Q: How can a small binder cover a sheet where greasy side chains lie among charged and polar ones? The target is a DUF695 domain-containing protein from Pedobacter, and the binder has 80 residues.

Target sequence: MEQNAKGFNADLIAGSNMVMLDYHFVDSGQIRVYQLVRFAPGEGWNVLSNGFLLGSIKKIDEQWTAVNGEELSVERVLNIGIFIDQQHFNRLPEKIRQKWEDFIEQVIMQTDSEYIIVTRAGINFTAFKRFFTEYIGNLVEDDWAVEFKVYNADFDDDFVVRVF

Starting binder: SVSPGLRRARREALELLRENERRAASDDISNEEKVELIENVQLLKPLLEMLLESDEPSGTFSVADANGRVVFRITYVDEQ

A model of the two together, with the target as the first chain:
């Protein structure tokens, strides 16, 4: 058992959420869709097609490169990377966790416009509602409306905030 | 108010989601296992949402994969 935890818990730090993006492109006159999946900031992105993992890509020294992916052409890796770089909401779950690390247990990105947030046990939920509602708009950079459904740790109280 | 059984089911769904995310992020699993865990997370998100939107004191919620096979099922009962 680890000594001297100082009130910190690895579970608290490791609570970042899976982010998934749908990447659409035209290939030989057909619309194709890849799912792009990242688990933590700074990790690479997994590229999936119809449930098959095609490979992984990562931005290294400002260049998007394939880490594991013989099936991903250089052109495809570049275009996916450009798409990822344009998605400001990619960083929203981690911004939220960093801002309220002492209050939030989990941030779940349901879609690019819908988030579920679960607070830690023992926090003042009424106070958090005020802080979150007043500040969250400063973290949202996207041009579309984003909805946050916020639950306390016991799942017996909640509120909704919409940012336009 | 939300029944104790429903609250526990919500907590269980959240913990299952977290566990599948942690496993999917590990570096030492096969590609096939990673794909399965990613798919599990995508099924667990709507499962959690169904539990969060329910006010029934007891019930069963399930989610199925693309083939119609149930992958997750959570049953909860109203405690007396």
């Amino acid at each position: 058992m680890e000594q001297n935890a100082k009130g910190f818990n690895a579970d608290l730090i490791a609570g970042s959420n899976m982010v998934m993006l749908d990447y659409h492109f035209v290939d030989s006159g057909q619309i194709r869709v890849y799912q792009l999946v990242r688990f933590a900031p700074g990790e690479g992105w997994n590229v999936l097609s119809n449930g098959f993992l095609l490979g992984s890509i990562k931005k290294i020294d400002e260049q998007w490169t394939a880490v594991n992916g013989e099936e991903l052409s250089v052109e495809r890796v570049l275009n996916i990377g450009i798409f990822i770089d344009q998605q400001h909401f990619n960083r929203l779950p981690e911004k939220i966790r960093q801002k309220w690390e002492d209050f939030i247990e989990q941030v779940i990105m349901q879609t690019d416009s819908e988030y579920i947030i679960v607070t830690r046990a023992g926090i003042n939920f009424t106070a958090f509602k005020r802080f979150f509602t007043e500040y969250i708009g400063n973290l949202v950079e996207d041009d579309w409306a984003v909805e946050f459904k916020v639950y306390n740790a016991d799942f017996d109280d909640d509120f909704v905030v919409r940012v336009f | 108010s939300v029944s104790p059984g429903l609250r526990r089911a919500r907590r269980e769904a959240l913990e299952l989601l977290r566990e599948n995310e942690r496993r999917a992020a590990s570096d030492d699993i096969s590609n096939e296992e990673k794909v399965e865990l990613i798919e599990n997370v995508q099924l667990l998100k709507p499962l959690l949402e169904m539990l969060l939107e329910s006010d029934e004191p007891s019930g069963t919620f399930s989610v199925a994969d693309a083939n119609g096979r149930v992958v997750f099922r959570i049953t909860y009962v109203d405690e007396q």

A: It has to bury the greasy groups without leaving polar ones unpartnered, and this binder brings two helices to the job. None of these binders has been made or tested, so all structures and outcomes are predictions. Each mutant is built on and compared with the template, the best design so far.

Q: The binder's Arg18, in the first helix, forms a salt bridge with target Glu105 and touches Gln106. Does leucine in place of Arg18 enhance binding?

A: Yes, it greatly enhances predicted binding, and this mutant becomes the template. Leucine rests against target Ser16 and Gln106. The long, charged arginine probably suits this spot poorly, despite its salt bridge.

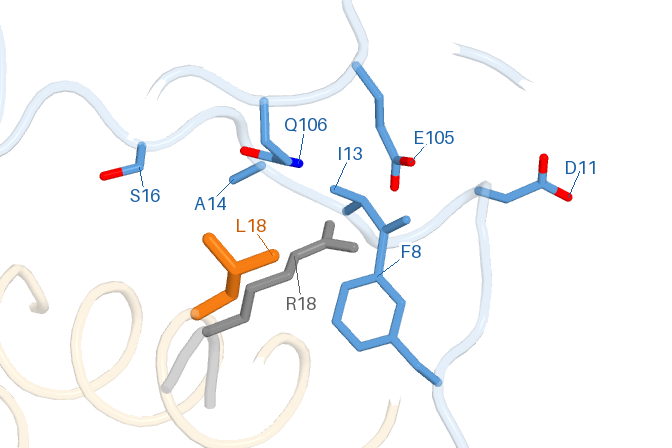
Leucine in place of Arg18, with the old side chain gray, the new one orange, and target residues including Ser16, Glu105 and Gln106 blue. These views use one predicted model apiece and draw its polar contacts as dashes; the text goes by what most predictions agree on, which may be fewer bonds.

Q: Take glutamine in place of that Leu18, aspartate in place of Arg69 and glutamate in place of Arg73. Arg69, in a loop, has no lasting target contact, while Arg73, on a strand, grazes target Glu2 and Gln3. Is this an improvement?

A: No, it is predicted to be on par, so the template stays. Glutamine hydrogen-bonds to target Glu105 and Gln106, and neither new acid holds a contact. Position 18 may accept polar as well as greasy neutral residues, though the other mutations cloud the comparison.

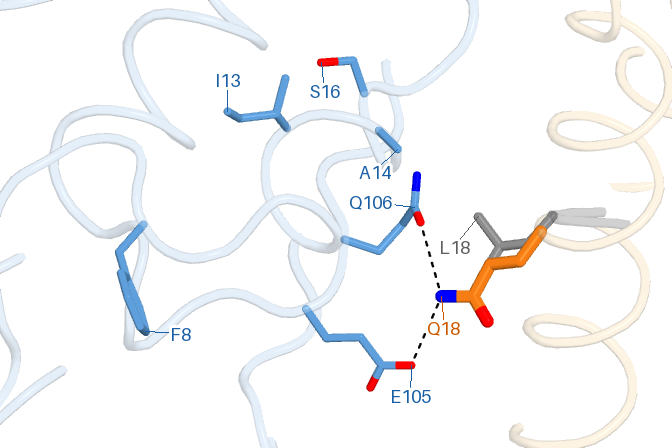
Glutamine in place of Leu18, near target Ser16, Glu105 and Gln106.

Q: Asn31, in the binder's second helix, lies against target Leu53. Would aspartate in place of Asn31 make it bind any differently?

A: Yes, much more weakly, by prediction. Aspartate keeps that contact and is similar in shape, so the likely cost is a charge beside a hydrophobic side chain.

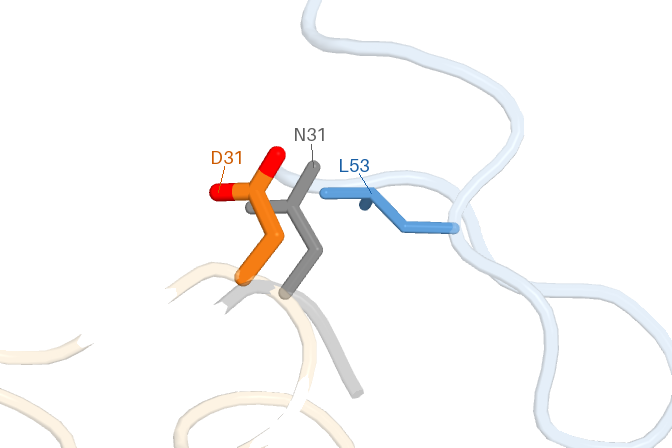
Aspartate in place of Asn31, beside target Leu53.

Q: The binder's Arg11 pairs with target Glu105, hydrogen-bonds to the Ala153 backbone and touches Phe155. Its Glu21 meets target Ser16 and Met18, and its Val35 meets target Leu48, Gly51 and Leu53. Do tyrosine in place of Arg11 and glutamine in place of both Glu21 and Val35 enhance binding?

A: No, predicted binding falls sharply. The mutant finds no reliable placement on the target, so its contacts cannot be read and no single mutation can be blamed.

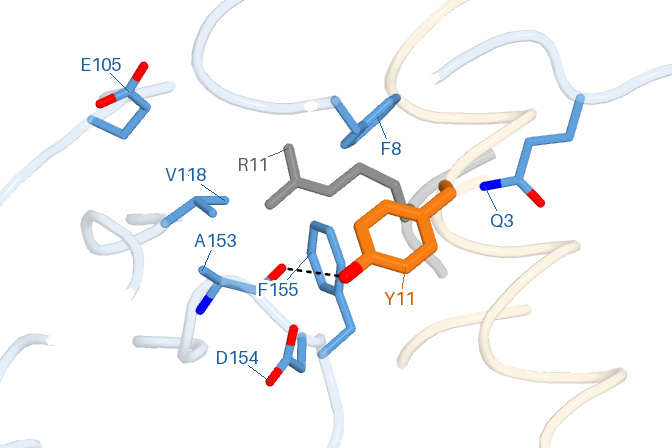
Tyrosine in place of Arg11, with target Glu105, Ala153 and Phe155.

Q: Gly5, early in the binder's first helix, has no regular partner on the target. Is alanine in place of Gly5 an improvement?

A: No, it is computed to be level with the template. Alanine generally favors helices, but it adds no contact here.

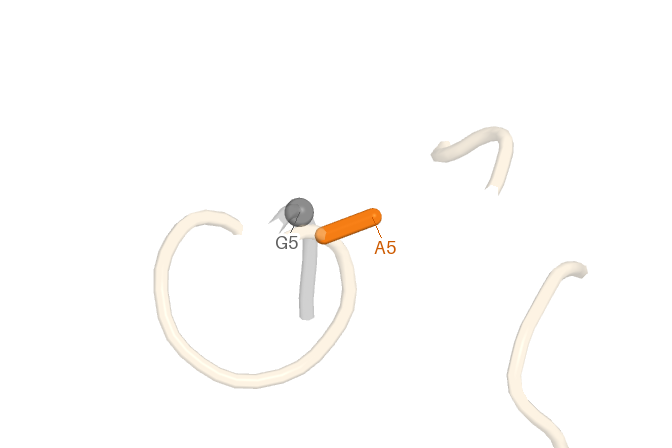
Alanine in place of Gly5, with no target residue close enough to show.

Q: The binder's Arg10 leans on target Phe155 and hydrogen-bonds to its backbone. Binder Leu18 touches target Ser16 and Gln106, and binder Asn31 touches target Leu53. Would glutamine in place of Arg10, isoleucine in place of Leu18 and tyrosine in place of Asn31 change binding?

A: Yes, it is expected to be weaker. On the target, glutamine still touches Phe155 but loses the backbone bond, isoleucine meets Gln106 and Ile108, and tyrosine meets Leu53 and Asn68. The lost bond may matter, but its effect is not isolated.

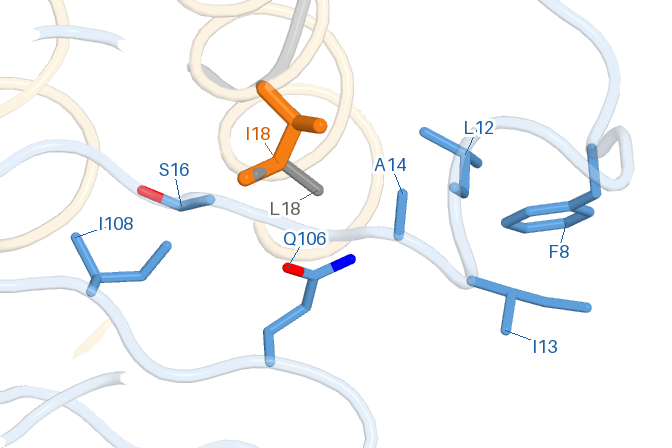
Isoleucine in place of Leu18, near target Ser16, Gln106 and Ile108.

Q: Asn67 sits in a binder loop without persistent target contact. Does serine in place of Asn67 enhance binding?

A: No, predicted binding is essentially unaltered, presumably because serine also stays out of the interface.

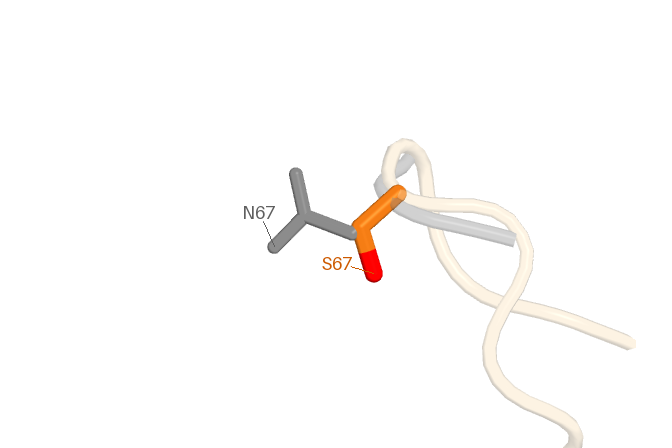
Serine in place of Asn67, with no target residue near enough to draw.

Q: Consider phenylalanine in place of both Leu14 and Lys34, with glutamine in place of Glu49. Leu14 touches target Phe155, and Lys34 only brushes target Phe39, Asn46 and Leu53. Glu49 pairs with target Lys149 but lies near the target's like-charged Glu114. Is this an improvement?

A: Yes, a large predicted improvement, and all three join Leu18 in the template. Phe14 spreads across target Glu105, Gln106, Ile108, Val118 and Phe155. From the second helix, Phe34 covers target Phe39, Asn46, Leu48 and Leu53, while Gln49 hydrogen-bonds to target Gln110 and Glu114. Fuller packing and less repulsion plausibly contribute, but their shares are unknown.

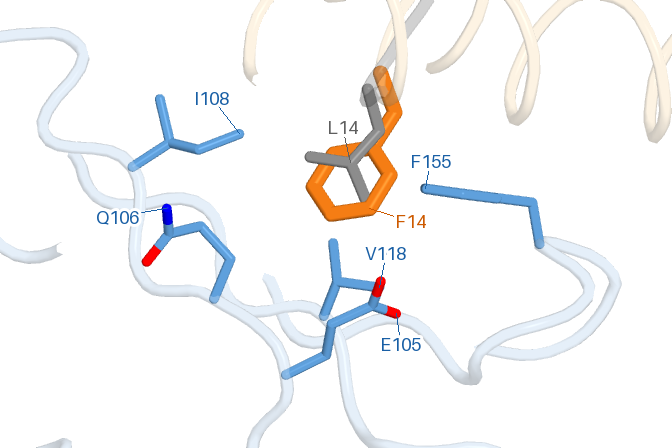
Phenylalanine in place of Leu14, among target Glu105, Gln106, Ile108, Val118 and Phe155.

Q: With those rings seated, and binder Ala25 against target Phe39, would tryptophan in place of Phe14 and tyrosine in place of both Ala25 and Phe34 alter binding?

A: Yes, modelled binding is far weaker. Trp14 keeps the same neighbors and adds a hydrogen bond to target Glu105, and Tyr25 still meets target Phe39. Tyr34 hydrogen-bonds to target Asn46 but loses Leu48 and Leu53. Crowding or lost hydrophobic contact may outweigh the new bonds.

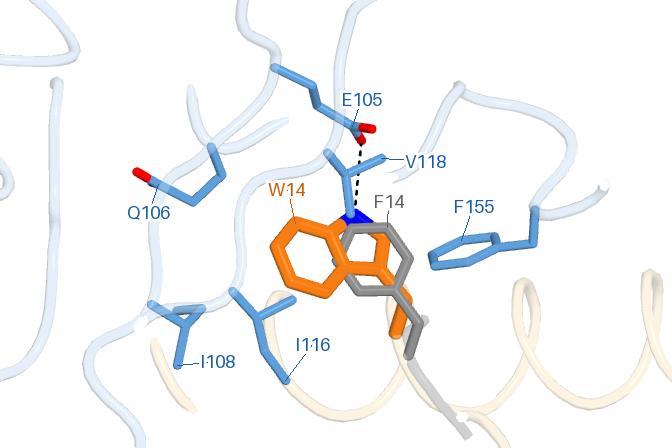
Tryptophan in place of Phe14, among target Glu105, Ile108, Val118 and Phe155.

Q: The binder's Arg11 still engages target Glu105, Ala153 and Phe155. Does glutamate in place of Arg11 enhance binding?

A: No, it greatly reduces predicted binding. Glutamate touches target Phe155 but loses the salt bridge and backbone bond, and it sits near target Asp154, which probably repels it.

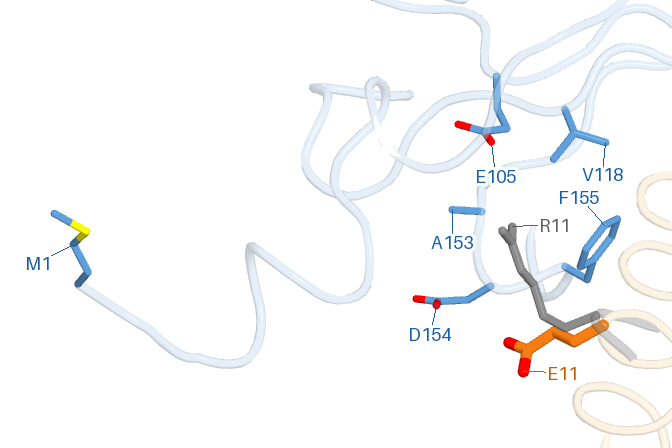
Glutamate in place of Arg11, near target Glu105, Asp154 and Phe155.

Q: Arg7, in the binder's first helix, forms a salt bridge with target Asp156. Is histidine in place of Arg7 an improvement?

A: No, the prediction is a big step backward. Histidine touches target Phe155 and Asp156 without that bridge, and binder Val2 loses its contact with Asp156. A shorter, mostly neutral side chain seems a poor partner for this acid.

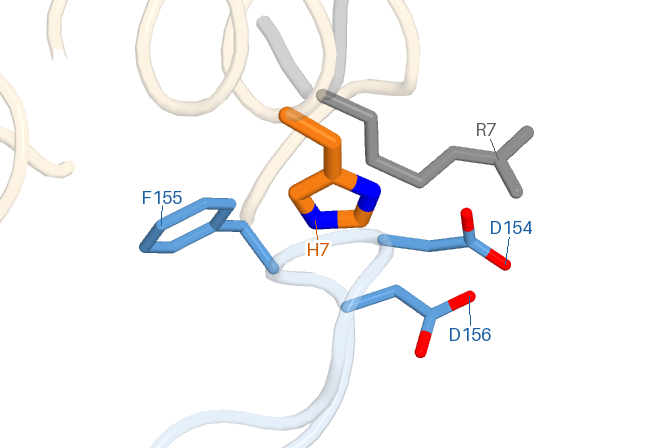
Histidine in place of Arg7, beside target Asp154, Phe155 and Asp156.

Q: Ala24, late in the same helix, nestles against target Phe39. Would serine in place of Ala24 make any difference?

A: Yes, binding is predicted to be much weaker. Serine only skims target Met18 and Phe39, the binder shifts, and its second helix loses contacts with target Phe52 and Leu53. A hydroxyl is probably costly to bury in this nonpolar spot.

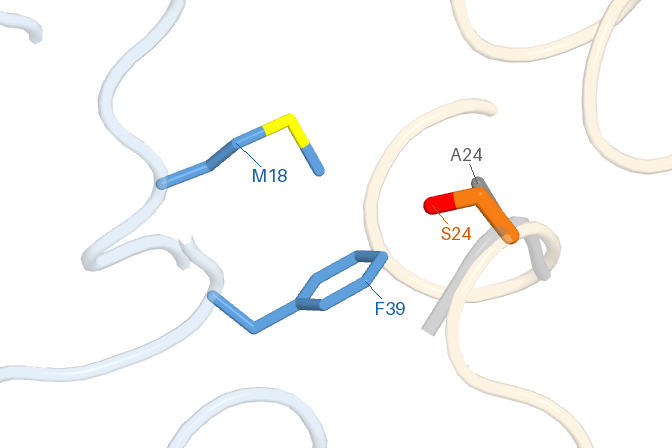
Serine in place of Ala24, near target Met18 and Phe39.

Q: Does phenylalanine in place of Arg11, the partner of target Glu105, Ala153 and Phe155, enhance binding?

A: No, computed binding drops steeply. The ring meets target Phe155 but makes neither polar bond, and binder Phe14 loses touch with target Glu105. Since a neutral replacement also suffers, arginine's own bonds appear to matter.

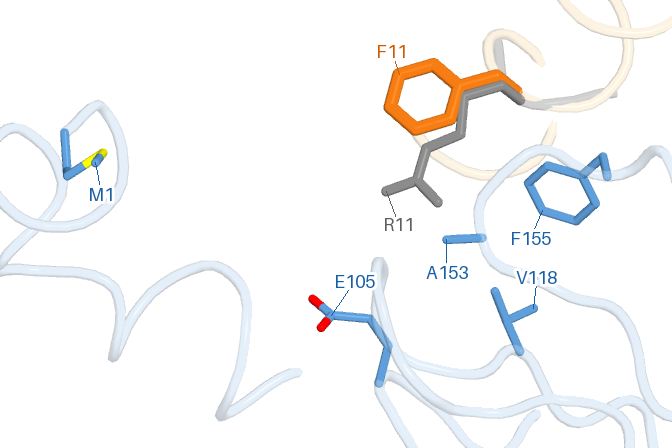
Phenylalanine in place of Arg11, near target Glu105, Ala153 and Phe155.

Q: Leu52, in the binder's second helix, sits among target Ile116, Tyr151 and Phe155. Is phenylalanine in place of Leu52 an improvement?

A: No, it is a major predicted setback. The ring has the same partners, so the contacts do not explain the loss. Its shape may fit less well.

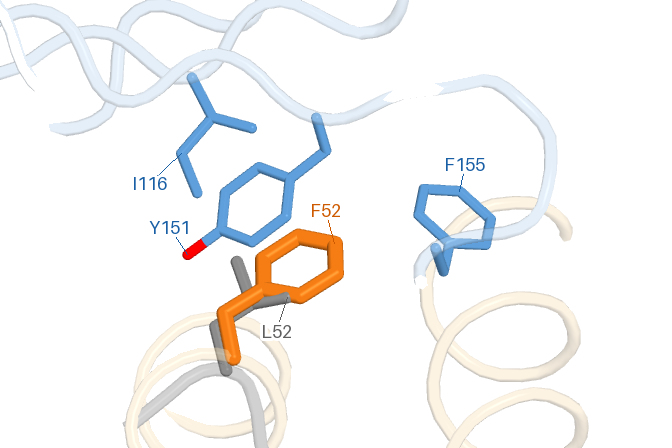
Phenylalanine in place of Leu52, among target Ile116, Tyr151 and Phe155.

Q: Would tyrosine in place of Arg7, which pairs with target Asp156, leave binding any different?

A: Yes, far weaker in the prediction. Like histidine, tyrosine lies against target Phe155 and Asp156 with no salt bridge, and binder Val2 loses its contact. Both results suggest a need for positive charge.

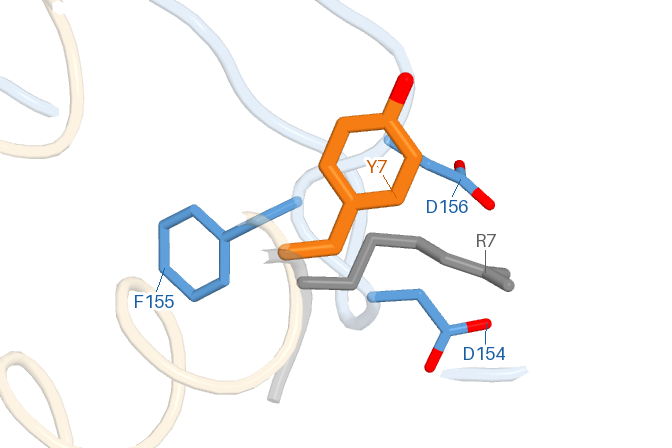
Tyrosine in place of Arg7, beside target Asp154, Phe155 and Asp156.

Q: Does isoleucine in place of Asn31, the neighbor of target Leu53, enhance binding?

A: No, it strongly reduces predicted binding. Isoleucine keeps that contact, but binder Phe34, Val35 and Ile38 lose target Leu53, Phe52 and Val37, respectively. Its branched shape may unseat the helix, so avoiding charge here seems insufficient.

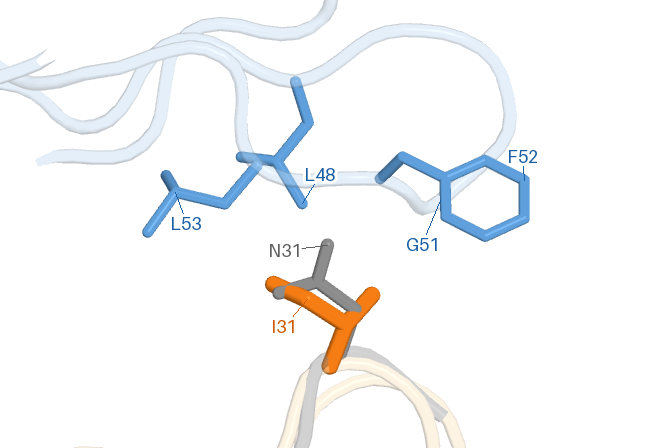
Isoleucine in place of Asn31, with the old binder overlaid on the new pose, near target Leu48, Gly51, Phe52 and Leu53.

Q: Which design comes out best overall?

A: The one with leucine in place of Arg18, phenylalanine in place of Leu14 and Lys34, and glutamine in place of Glu49. It is predicted to bind far better than the start, with a confidently modelled interface.

Its sequence: SVSPGLRRARREAFELLLENERRAASDDISNEEFVELIENVQLLKPLLQMLLESDEPSGTFSVADANGRVVFRITYVDEQ

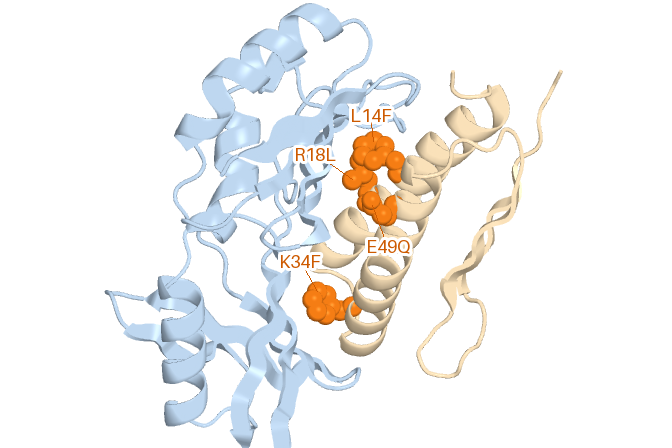
The whole final complex, with the target pale blue, the binder pale orange and side chains that differ from the start as orange spheres.

Q: What does this target want from a binder?

A: The predictions favor arginines at binder positions 7 and 11, facing target Asp156 and Glu105, and perhaps at 10, facing the target's Phe155 backbone. As a group, they favor phenylalanines at 14 and 34 over the hydrophobic patches and glutamine at 49 near target Glu114. Position 18 fares well with a neutral residue, leucine or possibly glutamine.

They also favor keeping small, nonpolar Ala24 against target Phe39, neutral, polar Asn31 beside target Leu53, and aliphatic Leu52 against target Ile116 and Tyr151. They argue against trading the salt bridges at 7 and 11 for rings, reversing the charge at 11, adding a hydroxyl at 24, putting an acid or isoleucine at 31, and enlarging 52 to phenylalanine.